Designing a minibinder against a stress responsive A/B barrel domain

The target is a bacterial stress responsive A/B barrel domain. Its sequence: MIKHVVAFRMDKKLSADEKTDAMNKMKSLLEALPPKIDELEAAEVGINFNPTDAAFDVVLTTTHLSKEALGTYAGHPEHLEVLAYIRSVISERIVVDYEVS

The site is mostly helical and mixes greasy and charged side chains. The binder has 63 residues and starts as: QINFESPEDERLYYEAYEIIKEYRLRQGWPLEAITAEQVMWFMRQVRDGKMSPSEITAFMDMQ

Structure prediction before any mutation:
Amino acid sequence: MIKHVVAFRMDKKLSADEKTDAMNKMKSLLEALPPKIDELEAAEVGINFNPTDAAFDVVLTTTHLSKEALGTYAGHPEHLEVLAYIRSVISERIVVDYEVS
Amino acid sequence: QINFESPEDERLYYEAYEIIKEYRLRQGWPLEAITAEQVMWFMRQVRDGKMSPSEITAFMDMQ
């Protein structure tokens, strides 16, 4: 089983209200994906409540049955449409992929 | 079976496919996860001026 963990920083050009709206929209779009994508077992989005200099704004955790399933999810058109939106509202992302025994 | 609307769409499809394939090989990921639907999505982004071919790998790195 594979966990795909991605953290995002929101684009600094966004106003406070735009940032809040974008984070909520990211959460809604990402968490709606599992019923649309067979290779995506689960998607959970957390919005950070504790802003520090090291803090990112949003975290996504996805679950996949295999590395192949992660690859298929990554290229799935439903995910790509959401990613195109996310690209427009973030300035930075980091990723960790790991196996769960 | 893929039915392209034009020879240009077909050319862009296979151009996008080769970029995606090369990216996956570089990552050590299986090629069988490349789907026609994925490649069509990227082809349409390029055809519609939303993405250049050189931006495909940068977009894939965002996940």
């Amino acid at each position: 089983m594979i966990k795909h963990v991605v953290a995002f920083r929101m684009d600094k050009k966004l106003s406070a209200d735009e940032k809040t709206d974008a984070m909520n929209k990211m959460k809604s779009l990402l968490e709606a994906l599992p019923p649309k994508i067979d290779e995506l077992e689960a998607a959970e989005v957390g919005i950070n409540f504790n802003p520090t200099d090291a803090a990112f704004d949003v975290v996504l955790t996805t679950t996949h049955l295999s590395k192949e399933a992660l690859g298929t999810y990554a290229g799935h058109p439903e995910h790509l449409e959401v990613l195109a939106y996310i690209r427009s509202v973030i300035s930075e992302r980091i990723v960790v992929d790991y196996e769960v025994s | 079976q893929i039915n392209f609307e034009s020879p240009e769409d077909e050319r862009l499809y296979y151009e996008a496919y080769e970029i995606i394939k090369e990216y996956r090989l570089r990552q050590g990921w299986p090629l069988e996860a490349i789907t026609a639907e994925q490649v069509m999505w990227f082809m349409r982004q390029v055809r519609d001026g939303k993405m250049s071919p050189s931006e495909i790998t940068a977009f894939m790195d965002m996940q």

Initially, binder W41, F42, F59 and M62 cover a hydrophobic patch around target L80, L83 and A84, while the binder's tail reaches target H4, A74, H79 and R93. All structures and binding outcomes here are computed estimates, and none has been measured. Each round mutates the best design so far and is compared with it.

Does R24->M/E37->V/Q38->R/F42->M raise, lower or preserve predicted binding?

Prediction: It lowers it. Binder E37, Q38 and F42 originally rest against target P77, G75 and L80. The variant cannot be placed reliably, and no single mutation can be blamed.

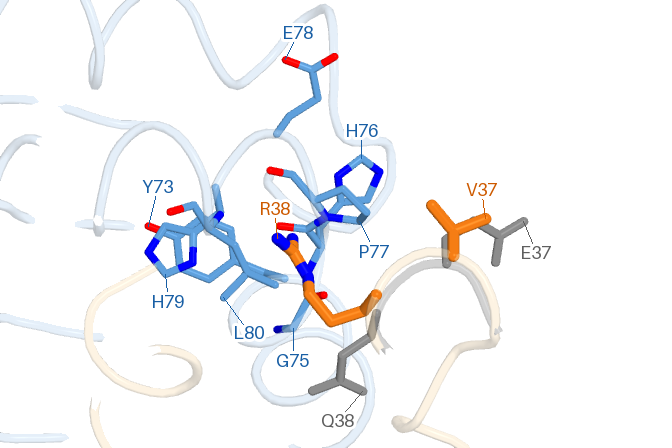
Q38->R/E37->V on the earlier pose near target G75 and P77, with old side chains gray, new ones orange and target residues blue. Here and below, any dashes link polar atoms that lie close in one sampled model; only those that persist from model to model count as bonds in the text.

Does E32->D give better predicted affinity?

Prediction: No, about equal. Neither acid holds a target contact from this loop position, which probably explains the indifference.

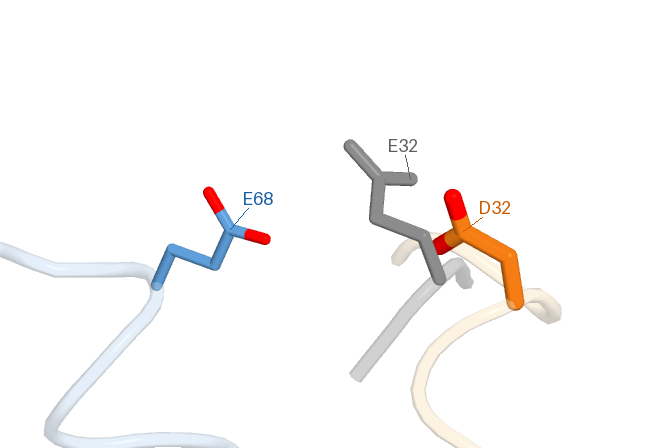
E32->D beside target E68.

Would the E32->Q/A33->L/E37->Y variant be expected to bind better or worse?

Prediction: Worse. Larger side chains replace binder A33, which grazes target T72, and E37, which meets target P77. Crowding is possible, but the modelled placement is too uncertain to tell.

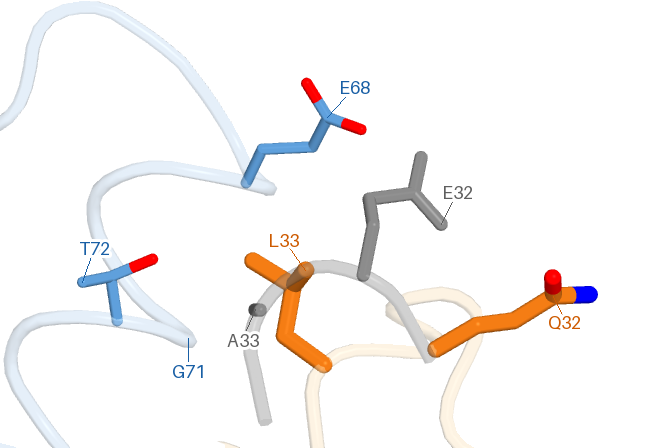
A33->L/E32->Q near target E68, G71 and T72.

How does E32->H/W41->M/F59->V/Q63->V affect computed binding strength?

Prediction: It decreases, and no dependable complex emerges. Binder W41 and F59 lose the rings that cover target L80 and A84, and Q63 loses its hydrogen-bonding amide. Any of these could matter.

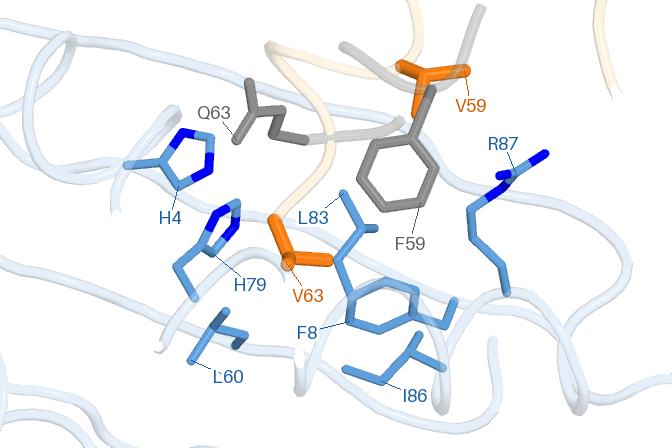
Q63->V/F59->V near target H79, L83 and R87.

What does R24->Y do to predicted binding?

Prediction: It greatly enhances it, and this becomes the best design so far. In the binder's first helix, arginine only brushes target G71, whereas tyrosine lies against it and hydrogen-bonds to its backbone. Glycine leaves the helix surface open, which plausibly suits a flat ring. Binder W29 and A33 also settle onto the target, although E55 loses its salt bridge to target R87.

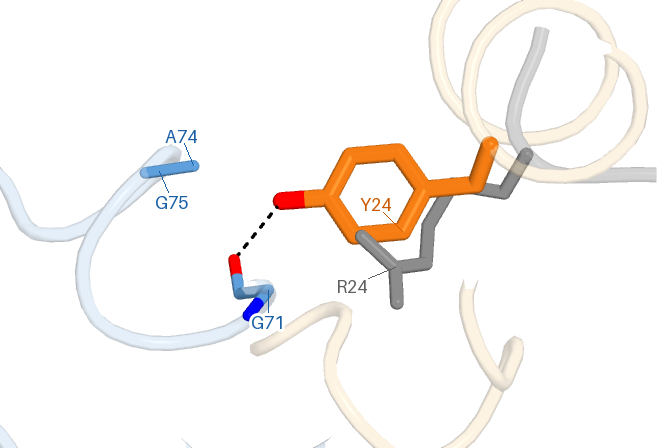
R24->Y beside target G71, A74 and G75.

Should I expect W41->Y to boost binding?

Prediction: No, expect a decline. In the second helix, both residues touch target P77, L80 and E81 and hydrogen-bond to E81. The contacts do not explain the drop, though tryptophan's broader ring may cover the patch better.

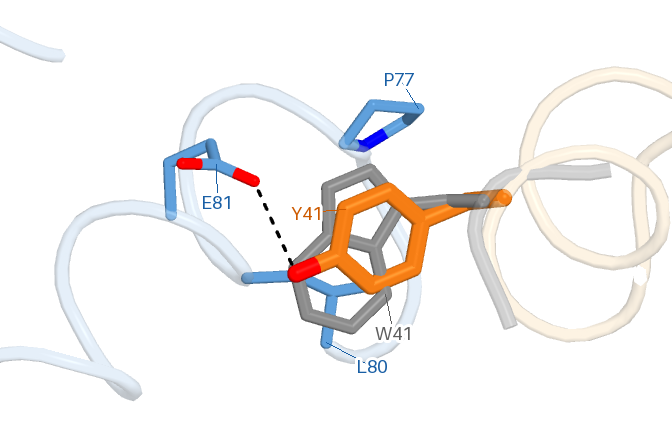
W41->Y against target P77, L80 and E81.

Does F42->Y raise, lower or preserve predicted binding?

Prediction: It lowers it. Either ring meets target L80. Elsewhere, binder F59 leaves L80 and A33 loses its backbone hydrogen bond to target T72, while the E55 salt bridge returns. The cost may lie in those rearrangements.

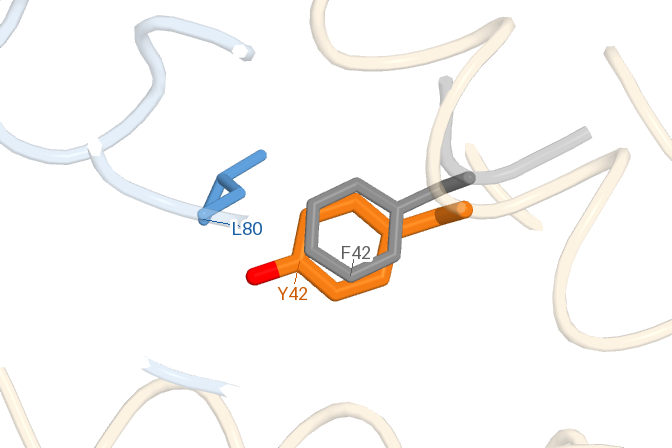
F42->Y beside target L80.

Does Y24->R/Q38->R/F59->Y/Q63->K give better predicted affinity?

Prediction: No, far poorer, with no trustworthy placement. The tyrosine at target G71 is removed, and the binder gains positive charge facing a site that includes target R87 and R93. Either could contribute.

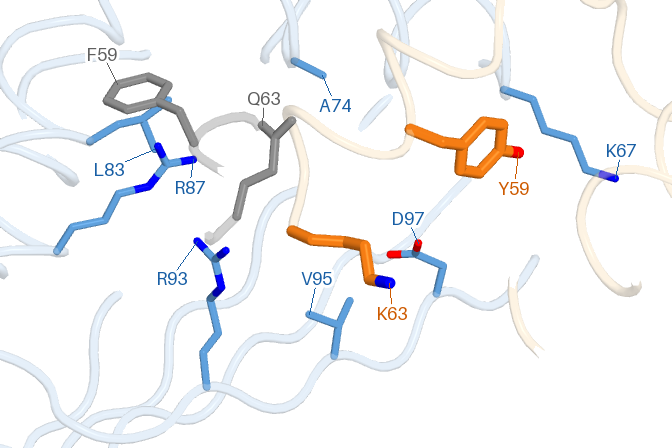
Q63->K/F59->Y near target L83, R87 and R93.

Would the P30->Q/E32->M/A33->I/Q63->D variant be expected to bind better or worse?

Prediction: Much worse. Binder Q30 lacks proline's contact with target E68, and D63 only skims the area where glutamine engages target H4, A74 and H79. Binder Y24 and W29 also let go, so both ends of the interface appear to loosen.

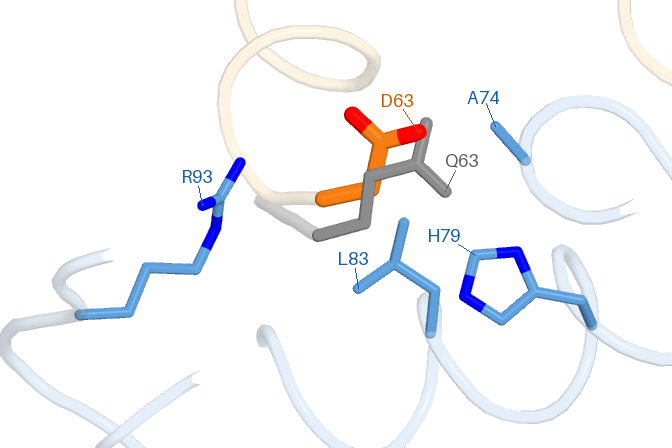
Q63->D near target A74, H79, L83 and R93.

How does A33->I affect computed binding strength?

Prediction: It is essentially unaffected. Isoleucine keeps alanine's contacts with target E68 and G71 but loses the backbone hydrogen bond to T72. Gains and losses elsewhere seem to cancel, and the mutation is not kept.

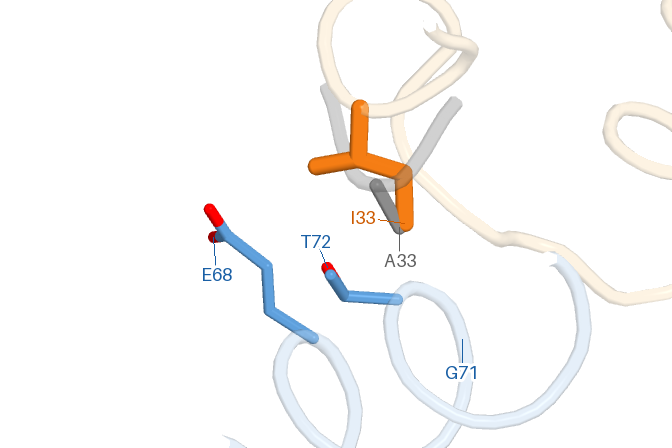
A33->I beside target E68, G71 and T72.

What does P30->L do to predicted binding?

Prediction: It severely impairs it. Leucine still touches target E68, but binder A33 loses its hold on target E68 and T72. Proline's rigid backbone probably shapes this loop in a way leucine cannot.

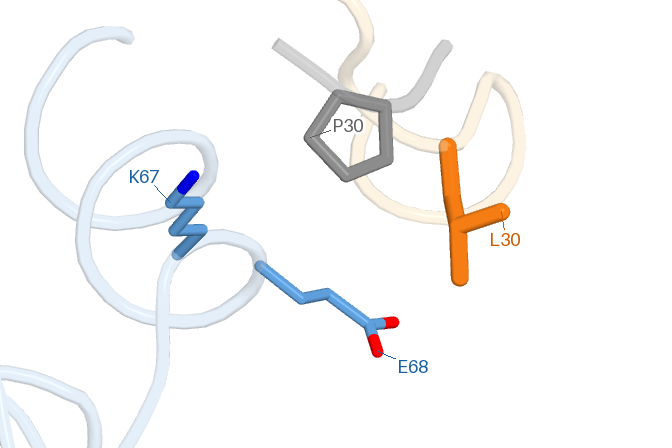
P30->L near target K67 and E68.

Should I expect A33->I/E37->A/F42->Y to boost binding?

Prediction: Yes, a large boost is likely, and all three mutations carry forward. Binder I33, A37 and Y42 meet target G71, P77 and L80, as their predecessors do. Binder W41 adds target A84, M62 adds R93 and Q63 adds L80, while Y24 releases G71.

Alone, A33->I is neutral and F42->Y unfavorable. Trimming glutamate to alanine may let the helix seat better against target P77, but E37->A is never tested alone, so the credit belongs to the combination.

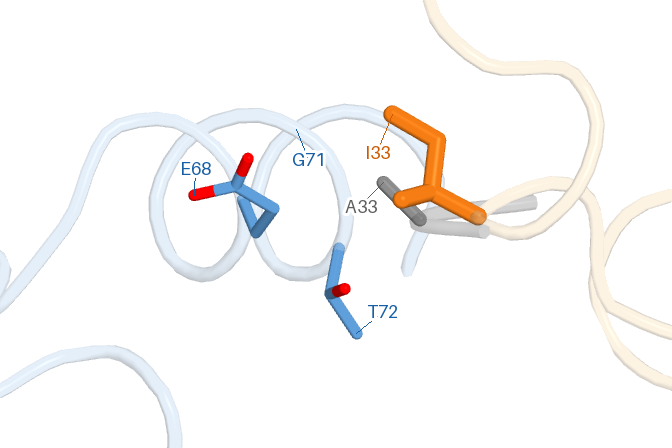
A33->I near target E68, G71 and T72.

Does A37->M/W41->M/F59->Y/Q63->L raise, lower or preserve predicted binding?

Prediction: It lowers it sharply, leaving the binder's position uncertain. Methionine cannot reproduce binder W41's broad ring or its hydrogen bond to target E81, and Y59 brings a hydroxyl toward greasy target L83. Their separate effects are unknown.

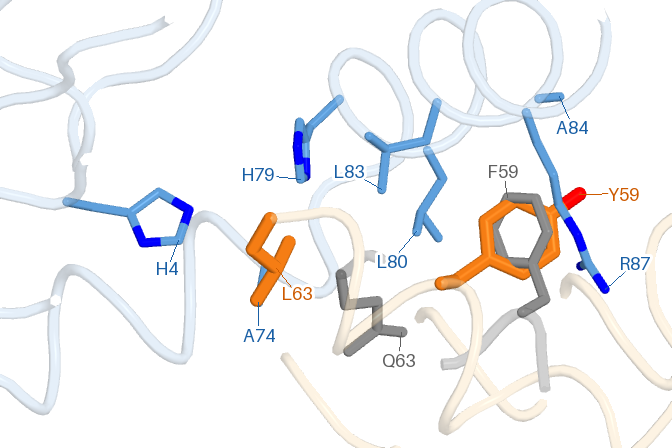
Q63->L/F59->Y near target A74, L83 and R87.

Does Q45->G give better predicted affinity?

Prediction: No, far poorer. Binder Q45 only grazes target E81, yet with glycine that contact goes and the whole binder shifts. Glycine may destabilize the helix carrying binder W41 and Y42.

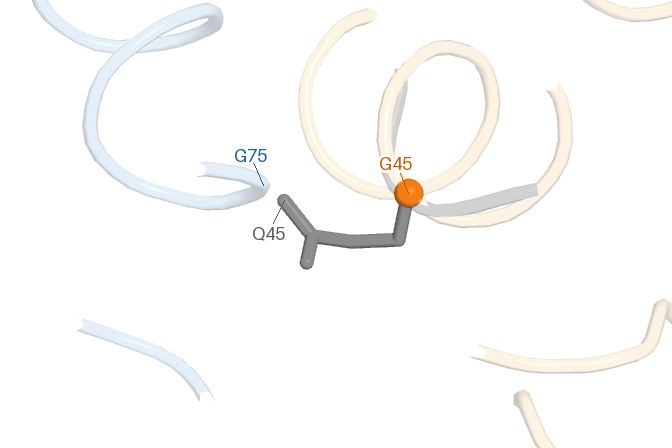
Q45->G near target G75, with the old binder laid onto the new pose.

Would the W41->F/E55->Q/Q63->N variant be expected to bind better or worse?

Prediction: Much worse. Phenylalanine keeps target L80 and E81 but loses P77, A84 and the hydrogen bond to E81. Binder N63 gains hydrogen bonds to target H4 and A74, and Q55 brushes R87. The smaller ring is the likeliest culprit, given the decline with W41->Y.

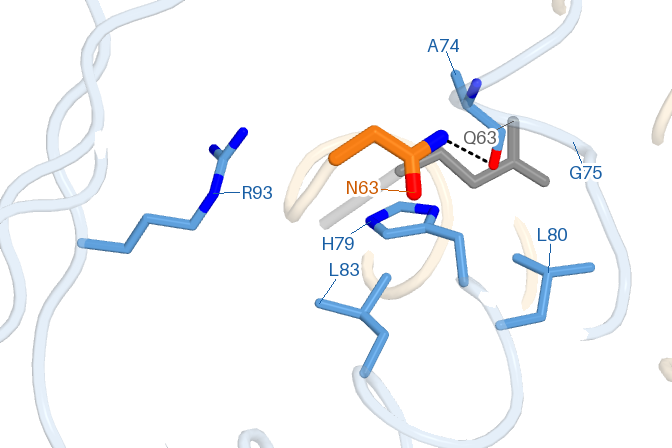
Q63->N near target A74, H79 and R93.

How does Q38->L/W41->Y/M51->E/Q63->W affect computed binding strength?

Prediction: It decreases greatly, and no convincing arrangement is found. W41->Y is already unfavorable alone, and changes to the binder residues meeting target G75 and A74 may add to that.

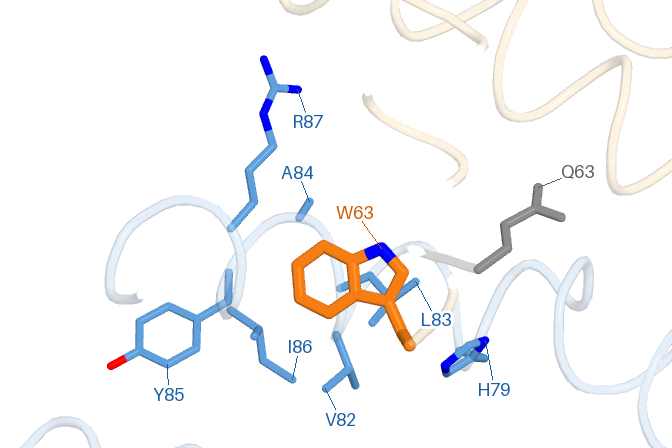
Q63->W on the earlier pose near target H79, L83 and I86.

What does Q63->L do to predicted binding?

Prediction: It leaves it about unchanged and is not kept. Leucine no longer meets target L80, but retains A74 and the backbone hydrogen bond to R93, while binder M62 gains target I90. The terminal amide therefore looks dispensable on this side chain.

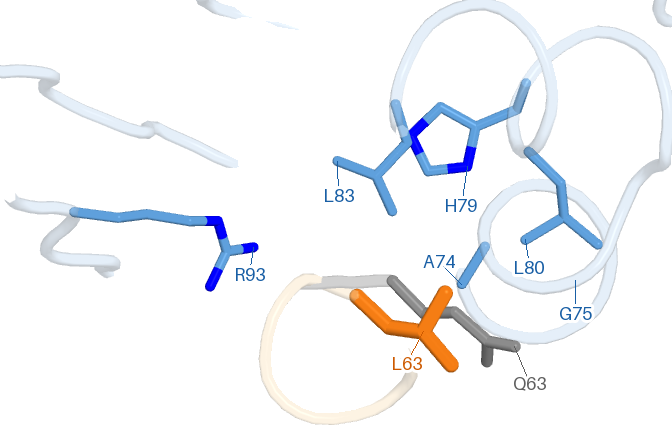
Q63->L near target A74, L80 and R93.

Should I expect Q27->A/E32->G/R44->K/A58->S to boost binding?

Prediction: Yes, a boost is likely, and these mutations carry forward. None of these positions steadily contacts the target, before or after, but binder W29 now lies against target K67 and G71. An indirect adjustment of the loop is plausible, though no mutation is isolated.

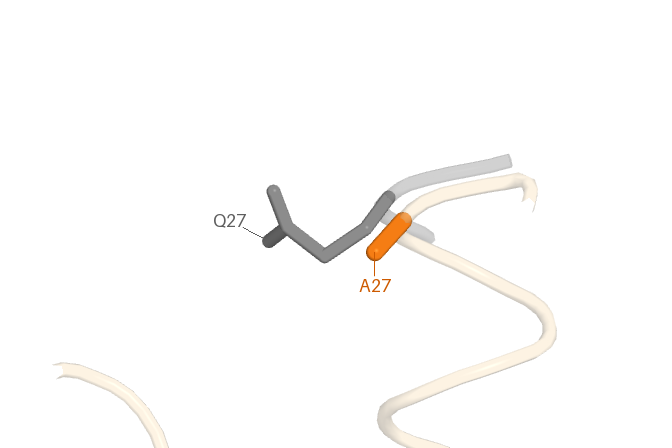
Q27->A, with no target residue close enough to draw.

Does A37->W/M51->D/M62->I/Q63->T raise, lower or preserve predicted binding?

Prediction: It lowers it sharply. Binder D51 gains a salt bridge to target R87 and T63 hydrogen-bonds to H79, but the backbone bonds from positions 62 and 63 to target R93 disappear. Binder W37 spreads over target P77 and L80 while W41 loses its packing against P77 and E81, suggesting that the new ring displaces it.

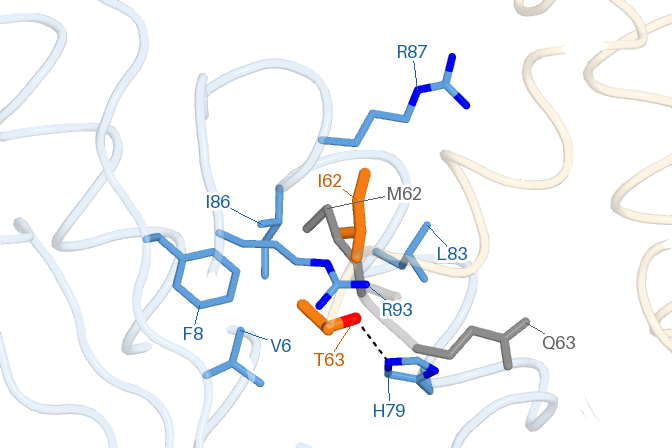
Q63->T/M62->I near target F8, H79 and R93, with the old binder laid onto the new pose.

The best design overall carries R24->Y/Q27->A/E32->G/A33->I/E37->A/F42->Y/R44->K/A58->S. It is predicted to bind far better than the start, with a confidently modelled interface: QINFESPEDERLYYEAYEIIKEYYLRAGWPLGIITAAQVMWYMKQVRDGKMSPSEITSFMDMQ

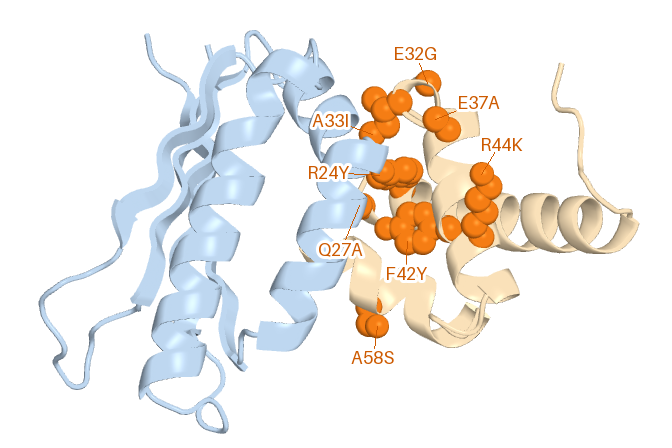
The final complex, with the target pale blue, the binder pale orange and side chains that differ from the start as orange spheres.

What does this target want from a binder?

The predictions favor broad hydrophobic coverage of its helical face. Tryptophan at binder position 41 spans target P77, L80 and A84 and hydrogen-bonds to E81, and every variant replacing it fares worse. Beside it, an aromatic at 42 meets target L80, with tyrosine favored only alongside I33 and the small A37. Binder F59 and M62 cover target L83 and R87, although neither is tested alone. The backbone of binder residues 61 to 63 hydrogen-bonds to target R93, and position 63 accepts glutamine or leucine.

At the other end, binder W29 and I33 lie against target G71, and Q38 against G75. Tyrosine at 24 brings a large predicted gain, though its direct contact does not persist. The predictions argue against shrinking W41, replacing P30 or putting glycine at 45, and added polar contacts do not rescue variants that lose central packing.